The target was a RimJ/RimL family protein N-acetyltransferase, or possibly one domain of it. Its binding site combined a helical face, several strands and neighbouring loops, and the binder was a 119-residue nanobody.

Target sequence: MADITLRLWSEDDLWLLHRANTAEMTAHLNGPESDAEVADRHARYLRYVETGEARMFVIRHGTQEVGSIGYWSVRWREQDAFETGWFVLPEAQGQGIAGRAVGLLRDDISSQGGDSRPLVAFPETDNPASNAVCRRAGLQLVGTITASFRGADLTMNEWVLDGYERRGS

Starting nanobody: EVQLVESGGGLVQPGRSLTLSCAASGFKFDGRIEGWYRQAPGKQRELVAAIGIMFISYADSVKGRFTISRDNAKNSIYLQMNSLRPEDTALYYCARLELITSPKPEIYWGQGTQVTVSS

Predicted complex (target, then binder):
């Protein structure tokens, strides 16, 4: 089985956003982006990495780049936490890649000194693939949030990884 | 107290540009979803643009003309509105989607800033 590794998002990764920019993969979003909008998202990911606003990674499976995962600071239930989000290209789905990538985020968070903060994810309740990723990665379902978004109610699950440890503890 | 204050509205001619700003106090923009909404007279409030870490979303009517951005250092979000049309005339609201308020999430709204595009 080929290894899963994470590499910080870099200048050479724009193509991956274009590969993900399909009607199928953007169906839960606002549809495909224009070329200019994809270029802007690439620039935002680069800026996030430079400023520390988010840590954005490319997911590698062996020598192949197959998706992206990242994490960023949020306030959740009145505490500091990290939120995560990801995508995996269709040809790489169904192989447990996203869940393994979430596991690798724990290692990165520890290396950055963030062990005291829980990791949370908020997939829609109607997104069984993303919820299965959370479950297989060892997150626990602790609640459900309904919020108004895009003129409709959006119901999301709250998944939490409580197994964080301080770096060097 | 949580507050959102919009600014930058005004009267402009069609085809011109405006930049709206929204400053937050009592909390920090951090990784939550924020956005701009608008309400024209006699219409329902509609989403114009929303920003999160991994995505930005626009209403179809403004795609290609409007750009949302966020500056966490200034605790602000912005809406750059180019190629303005009379149908963009509305009261524009900054909003924050509070996903973690238990048991019921709430949207926090500002007072709004009026944009009028007059032919």
């Amino acid at each position: 089985m080929a290894d899963i590794t994470l590499r910080l998002w870099s200048e050479d990764d724009l193509w991956l956003l274009h590969r993900a920019n399909t009607a199928e993969m953007t169906a839960h979003l606002n549809g495909p982006e224009s070329d200019a909008e994809v270029a802007d998202r690439h620039a935002r990911y680069l800026r996030y990495v430079e400023t520390g606003e988010a840590r954005m990674f490319v997911i590698r499976h062996g020598t192949q780049e197959v998706g992206s995962i990242g994490y960023w600071s949020v306030r959740w239930r009145e505490q500091d936490a990290f939120e995560t989000g990801w995508f995996v290209l269709p040809e790489a789905q169904g192989q447990g890649i996203a869940g393994r990538a979430v596991g690798l985020l724990r290692d990165d968070i520890s290396s950055q000194g963030g062990d005291s903060r829980p990791l949370v994810a908020f997939p829609e309740t109607d997104n069984p693939a993303s919820n299965a990723v959370c479950r297989r990665a060892g997150l626990q379902l602790v609640g459900t949030i309904t919020a108004s978004f895009r003129g409709a109610d959006l119901t999301m699950n709250e998944w939490v990884l409580d197994g964080y440890e301080r770096r060097g503890s | 107290e949580v507050q959102l204050v919009e600014s930058g509205g005004g009267l402009v001619q069609p085809g011109r540009s405006l930049t709206l700003s929204c400053a937050a106090s009592g909390f920090k923009f951090d990784g939550r979803i924020e956005g701009w909404y608008r309400q024209a007279p006699g219409k329902q409030r509609e989403l114009v643009a929303a920003i999160g870490i991994m995505f930005i979303s626009y209403a179809d009517s403004v795609k290609g003309r409007f750009t949302i951005s966020r500056d966490n250092a200034k605790n602000s979000i912005y809406l750059q509105m180019n190629s303005l049309r009379p149908e963009d005339t509305a009261l524009y609201y900054c909003a924050r989607l509070e996903l973690i308020t238990s048991p019921k999430p709430e949207i926090y709204w500002g007072q709004g800033t009026q944009v009028t595009v007059s032919s």

Residues are numbered sequentially along each chain, not by an antibody scheme. On the target, the helical face carried Arg41, Arg44 and Tyr48, the strands Trp72, Arg75 and Trp76, and the loops Asn30, Phe149 and Arg150. All structures and binding effects here were computed, and none was measured.

In round 1, the predicted outcome of Ser57→Asn in CDR2 was a large improvement in target engagement. Serine had hydrogen-bonded to target Asn30 and Arg150, whereas asparagine only grazed target Leu29 and Asn30. The pose shifted, however: binder Tyr37 met target Phe149, and binder Leu99 and Ile100 paired their backbones with target Arg77 and Glu78. These gains probably outweighed the contacts lost by binder Arg32, Leu47 and Phe55. The variant became the best design so far.

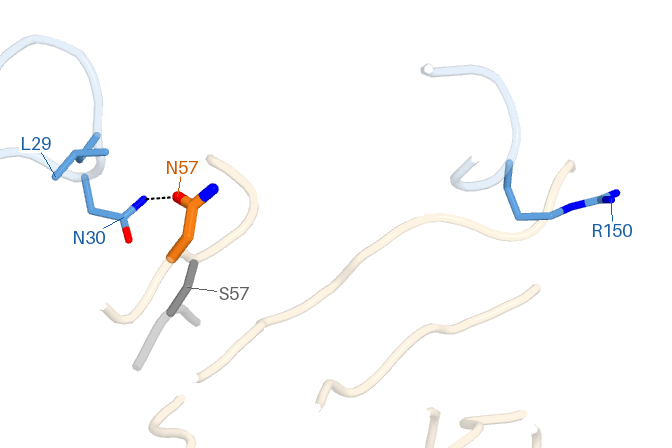
Ser57→Asn, with the old side chain in gray, the new one in orange, and target Leu29, Asn30 and Arg150 in blue. The close-ups each come from a single predicted structure, whose polar contacts are dashed; only those that persist from model to model count as bonds in the text.

In round 2, Met54→Tyr + Ile100→His greatly decreased predicted affinity and was discarded. Methionine had nestled among target residues including Tyr45, Trp72 and Trp86, while the CDR3 isoleucine had rested against target Arg75 and Glu78. A rigid ring may have fitted poorly where flexible methionine lay, but the variant could not be placed reliably, leaving the cause uncertain.

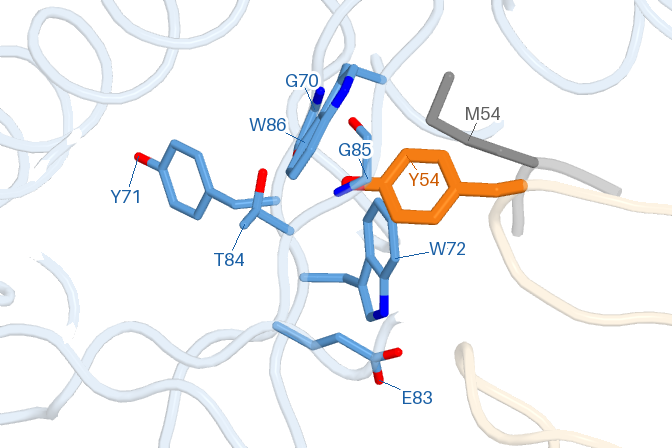
Met54→Tyr laid onto the earlier design's pose, near target Trp72, Gly85 and Trp86.

Round 3 tested Asp30→Tyr + Gly52→Gln, and modelled binding improved. The CDR1 aspartate had hardly reached the target, but tyrosine lay along target Ser73, Val74 and Arg75, and binder Gly31 gained a backbone hydrogen bond to that serine. Binder position 52 stayed at the fringe of target Arg44 and Tyr48. Better contact along the strand seemed the likelier explanation, although neither mutation was tested alone. Both were carried forward.

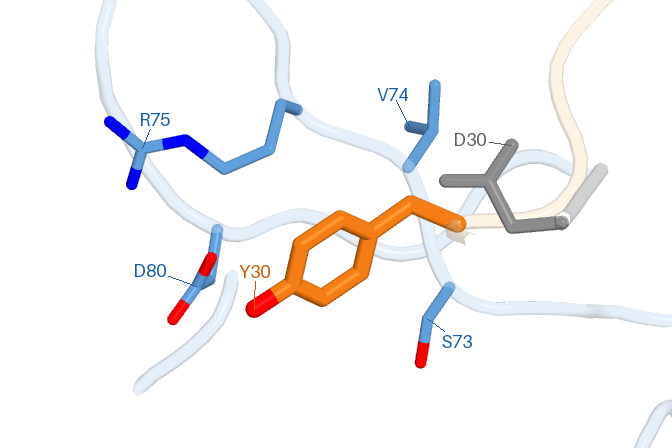
Asp30→Tyr beside target Ser73, Val74, Arg75 and Asp80.

With Ile107→Gln in round 4, predicted binding went down sharply. This CDR3 isoleucine had only brushed target Ser148, and glutamine found no lasting partner, so local contacts explained little. The pose moved, breaking the bond from binder Gly31 to target Ser73 and separating binder Tyr37 from target Phe149. Isoleucine may have supported the loop's shape, and it was retained.

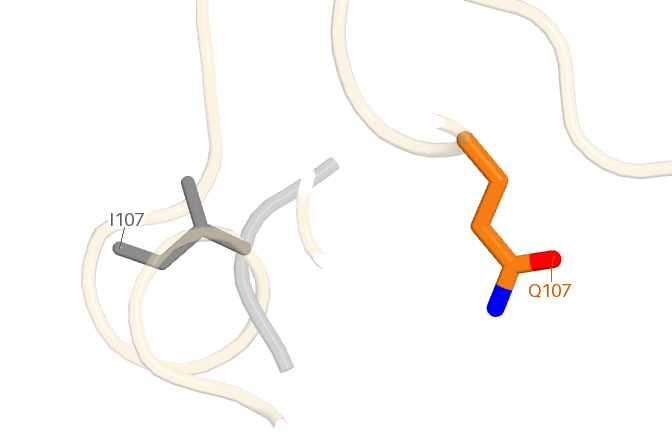
Ile107→Gln, with the old binder laid onto the new pose and no target residue near enough to draw.

When Phe29→Pro + Met54→Glu was made in round 5, computed affinity climbed. Proline gave up the CDR1 phenylalanine's contact with target Glu53. Glutamate kept the backbone hydrogen bond to target Arg41 and the packing against Trp72 and Gly85, but lost target Met56 and Trp86. Elsewhere, binder Lys28 gained a salt bridge to target Asp80. A rearranged CDR1 could have helped, as could an acid near the target's helical arginines. The pair entered the best design so far.

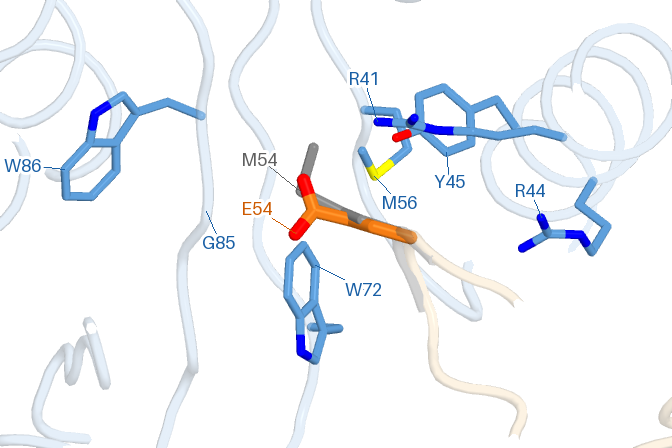
Met54→Glu among target Arg41, Arg44, Trp72, Gly85 and Trp86.

The predicted affinity of the round 6 variant, Ile53→Pro + Asn57→His, decreased greatly. Proline preserved the contacts with target Arg44, Tyr48 and Trp72, and histidine even added a hydrogen bond to target Asn30, so the contacts did not explain the loss. Proline's constrained backbone or histidine's bulk may have strained CDR2. Neither was kept.

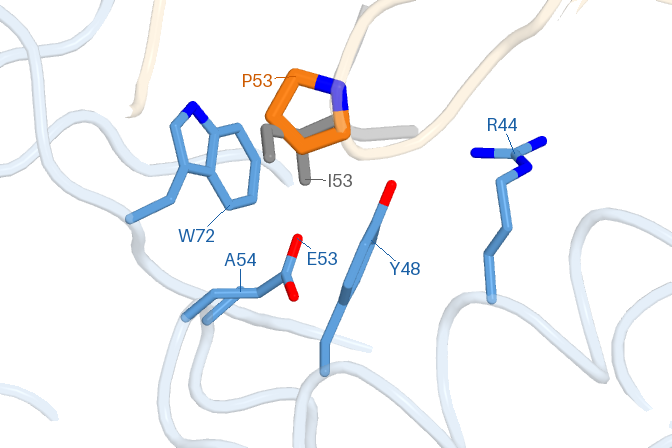
Ile53→Pro near target Arg44, Tyr48 and Trp72.

In round 7, the modelled outcome of Ile33→Met + Glu54→Tyr was a large loss of binding, and both were dropped. Methionine in CDR1 still touched target Phe149. Tyrosine traded target Gly85 for Tyr45, while binder Phe55 came away from target Arg41. Both variants containing binder Tyr54 had now fared badly, suggesting a poor fit for the ring, though each carried a second mutation.

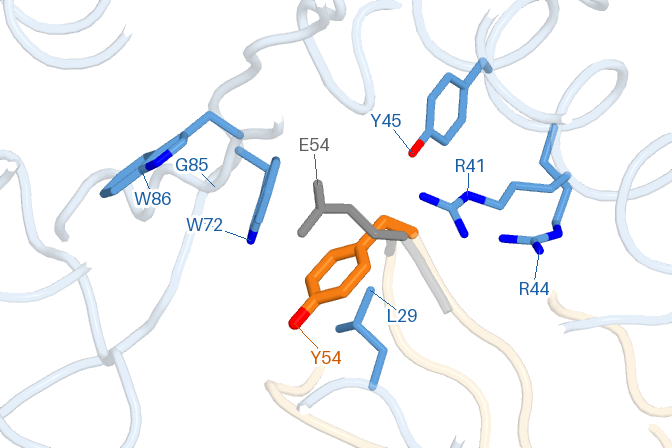
Glu54→Tyr among target Arg41, Tyr45, Trp72 and Gly85.

In round 8, Ile33→Leu + Tyr58→Asn strongly reduced expected affinity. Leucine maintained the contact with target Phe149, but asparagine only skimmed target Asn30 and Glu37, where the CDR2 tyrosine had leaned against that glutamate. Losing the broad aromatic surface was a plausible cause, although altered branching at binder position 33 could also have mattered. The pair was set aside.

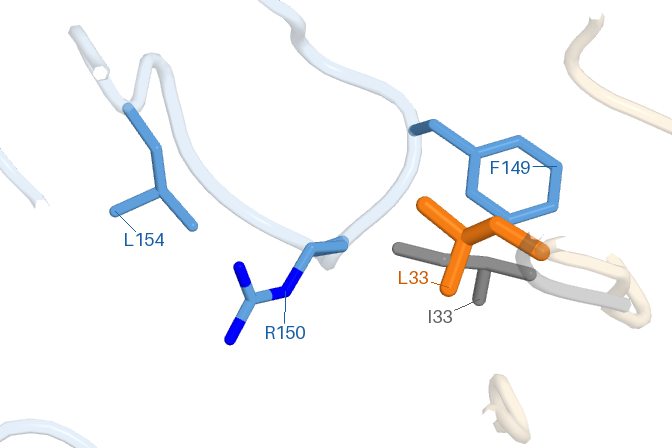
Ile33→Leu beside target Phe149, Arg150 and Leu154.

After Pro105→Tyr in round 9, predicted binding was reduced. Tyrosine kept contact with target Ala147 and hydrogen-bonded to the backbone of target Ser148, but lost proline's contact with target Ile145. Binder Pro103 also lost its backbone bond to target Thr146. Proline's rigidity probably helped align CDR3 with this strand, and it stayed.

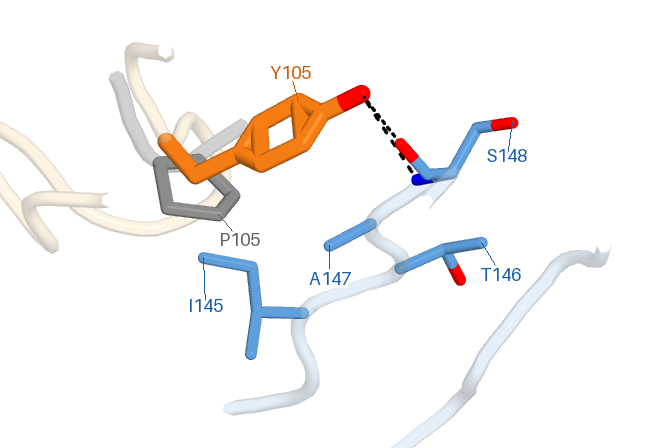
Pro105→Tyr along target Ile145, Thr146, Ala147 and Ser148.

With Lys28→Tyr + Glu34→Leu in round 10, computed binding fell steeply, and no dependable pose emerged. The CDR1 lysine had formed a salt bridge with target Asp80 despite lying near the positive target Arg75, while the glutamate had scarcely touched target Phe149. Tyrosine could not have replaced that charge pairing, which may account for part of the loss. Both mutations were rejected.

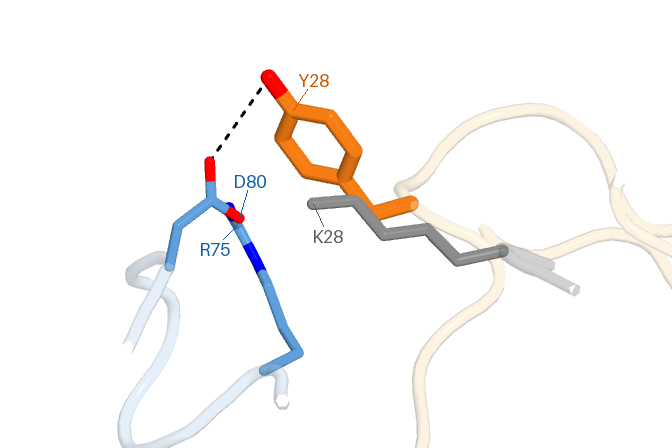
Lys28→Tyr near target Arg75 and Asp80.

When Ile56→Arg was made in round 11, modelled affinity dropped. Both side chains lay against target Arg44, but arginine brought positive charge close to it and to target Arg47, and the backbone hydrogen bonds from CDR2 to the helix rearranged. Repulsion was the likely cost, and isoleucine remained.

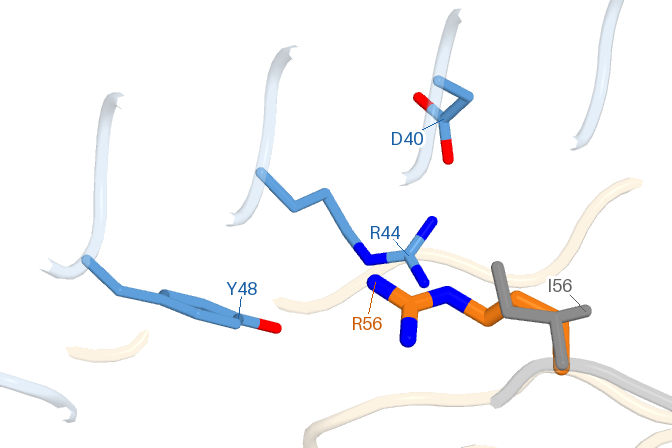
Ile56→Arg beside target Asp40, Arg44 and Tyr48.

The predicted affinity of the round 12 variant, Ile56→Leu + Asn57→Asp, was roughly maintained. Leucine covered target Arg44 as isoleucine had. Aspartate added a hydrogen bond to target Asn30 and a salt bridge to target Arg150, perhaps offset by the cost of stripping water from charged groups. The best design so far was unchanged.

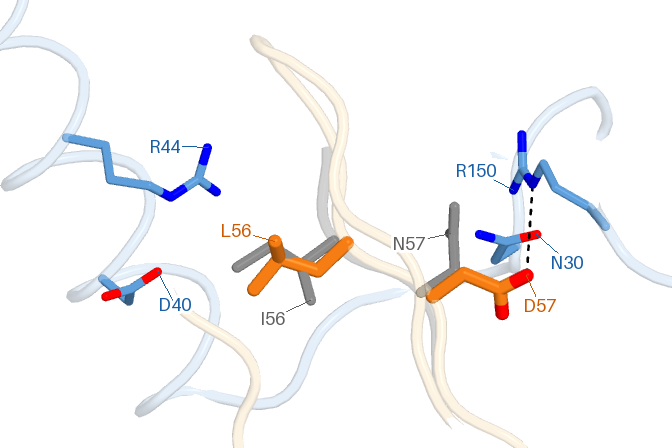
Ile56→Leu + Asn57→Asp with target Asn30, Asp40, Arg44 and Arg150.

In round 13, the computed outcome of Ile53→Leu + Asn57→Tyr was a large loss of binding, and neither was adopted. Isoleucine had sat against target Tyr48 and Trp72, and asparagine against target Asn30. The new pose was too uncertain to interpret. As in round 6, the result suggested a need for isoleucine's shape at binder position 53, a small side chain at 57, or both.

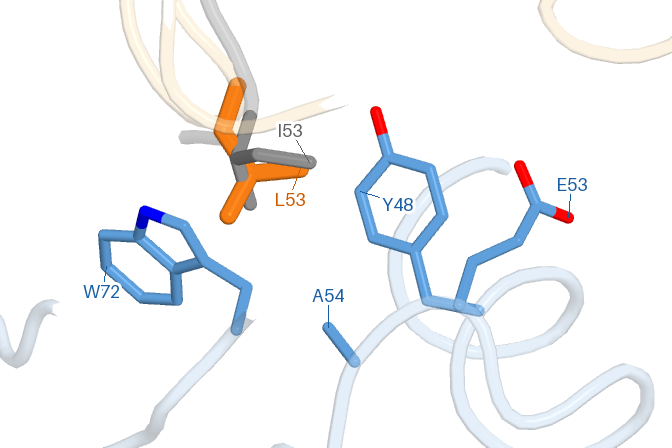
Ile53→Leu near target Tyr48, Glu53, Ala54 and Trp72.

After Tyr30→Gly + Ser102→Ala in round 14, predicted binding was about the same. By this stage the tyrosine only grazed target Glu53 and Ser73, so glycine apparently had little to lose. In CDR3, alanine exchanged serine's contact with target Arg77 and hydrogen bond to target Glu158 for nonpolar contact with target Ile145, possibly an even trade. The pair was not carried forward.

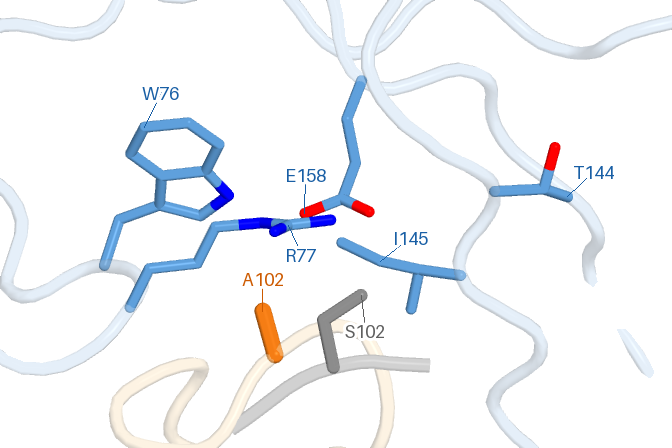
Ser102→Ala among target Trp76, Arg77, Ile145 and Glu158.

With Glu34→Gln in round 15, modelled binding essentially stayed put. Glutamate had been at the edge of target Phe149, and glutamine made no persistent contact. The charge therefore seemed dispensable, so its removal alone was unlikely to explain round 10. Glutamate was left in place.

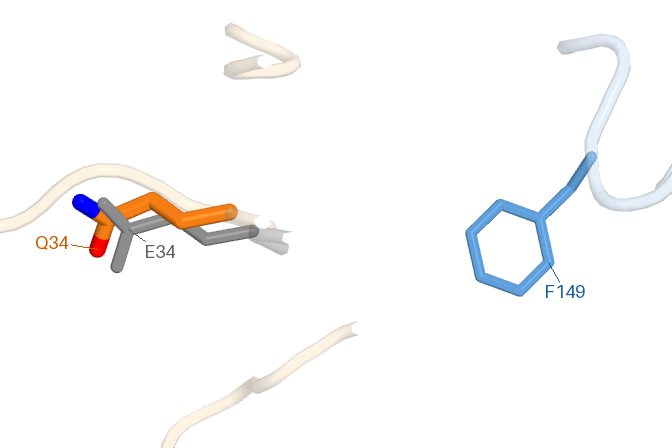
Glu34→Gln beside target Phe149.

When Ile56→His + Leu97→Pro was made in round 16, expected affinity plunged. Histidine stayed against target Arg44 and hydrogen-bonded to it and to target Asp40. Proline, however, lost leucine's contact with target Phe149, and the salt bridge from binder Lys28 to target Asp80 disappeared. Lost hydrophobic packing or a distorted CDR3 may have outweighed the new bonds. Both mutations were discarded.

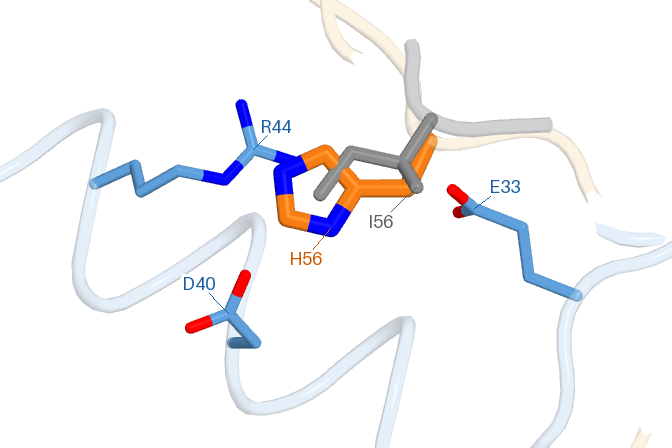
Ile56→His near target Glu33, Asp40 and Arg44.

The predicted affinity of the round 17 variant, Tyr58→His + Leu99→Gln, decreased. Histidine lost target Glu37 and made a backbone hydrogen bond to target Asn30. Leucine had lain against target Trp76, Phe122 and Ile145, whereas glutamine turned toward target Arg75 and Glu78, as might be expected of a polar group beside a hydrophobic patch. Binder Ile100 took over the two aromatic contacts, perhaps compensating in part. Neither mutation was kept.

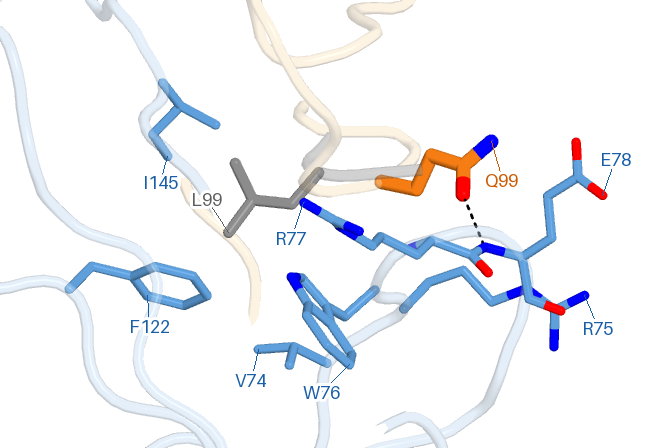
Leu99→Gln among target Arg75, Trp76, Glu78, Phe122 and Ile145.

In round 18, the modelled outcome of Tyr58→Glu was a large loss of binding, with no trustworthy pose. The mutation removed the ring that had rested on target Glu37 and probably set one negative charge against another. Tyrosine was retained.

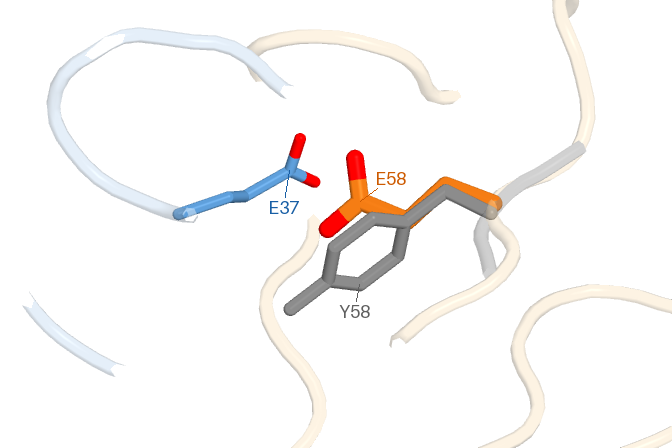
Tyr58→Glu beside target Glu37.

The overall best was the round 5 design, carrying Phe29→Pro + Asp30→Tyr + Gly52→Gln + Met54→Glu + Ser57→Asn. It was predicted to bind far better than the start, with a confidently modelled interface.

Final nanobody: EVQLVESGGGLVQPGRSLTLSCAASGFKPYGRIEGWYRQAPGKQRELVAAIQIEFINYADSVKGRFTISRDNAKNSIYLQMNSLRPEDTALYYCARLELITSPKPEIYWGQGTQVTVSS

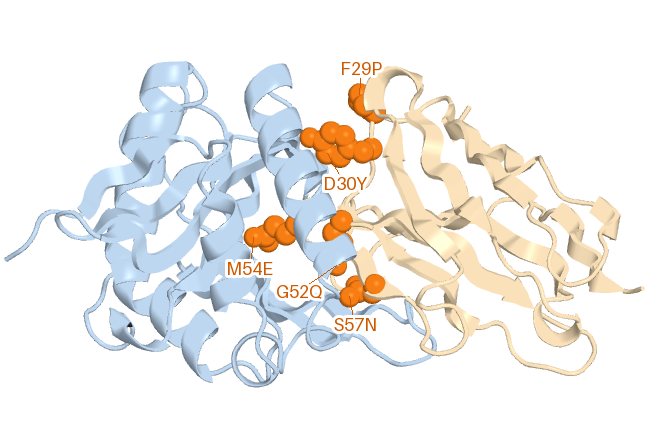
The whole final complex, with the target in pale blue, the binder in pale orange and side chains that differ from the start as orange spheres.

The predictions favored a binder that surrounded target Phe149 with hydrophobic and aromatic side chains, chiefly Ile33, Tyr37, Leu97 and Ile107 in the final model. In CDR3, they favored nonpolar Leu99 against target Trp76, Phe122 and Ile145, backbone pairing with target Arg77 and Glu78, and proline at 105. In CDR2, the preferred combination was isoleucine at 53, glutamate at 54, an aliphatic residue at 56, asparagine or aspartate at 57, and tyrosine at 58. Binder Lys28 supplied a salt bridge to target Asp80, while binder positions 30, 34 and 102 tolerated some change. Several of these preferences rested on paired mutations and remained tentative.

The predictions disfavored positive charge at binder position 56, negative charge at 58 and glutamine at 107, along with variants carrying rings at 54 or 57 or proline at 53 or 97. Added hydrogen bonds repeatedly failed to improve predicted binding, particularly when existing packing was lost.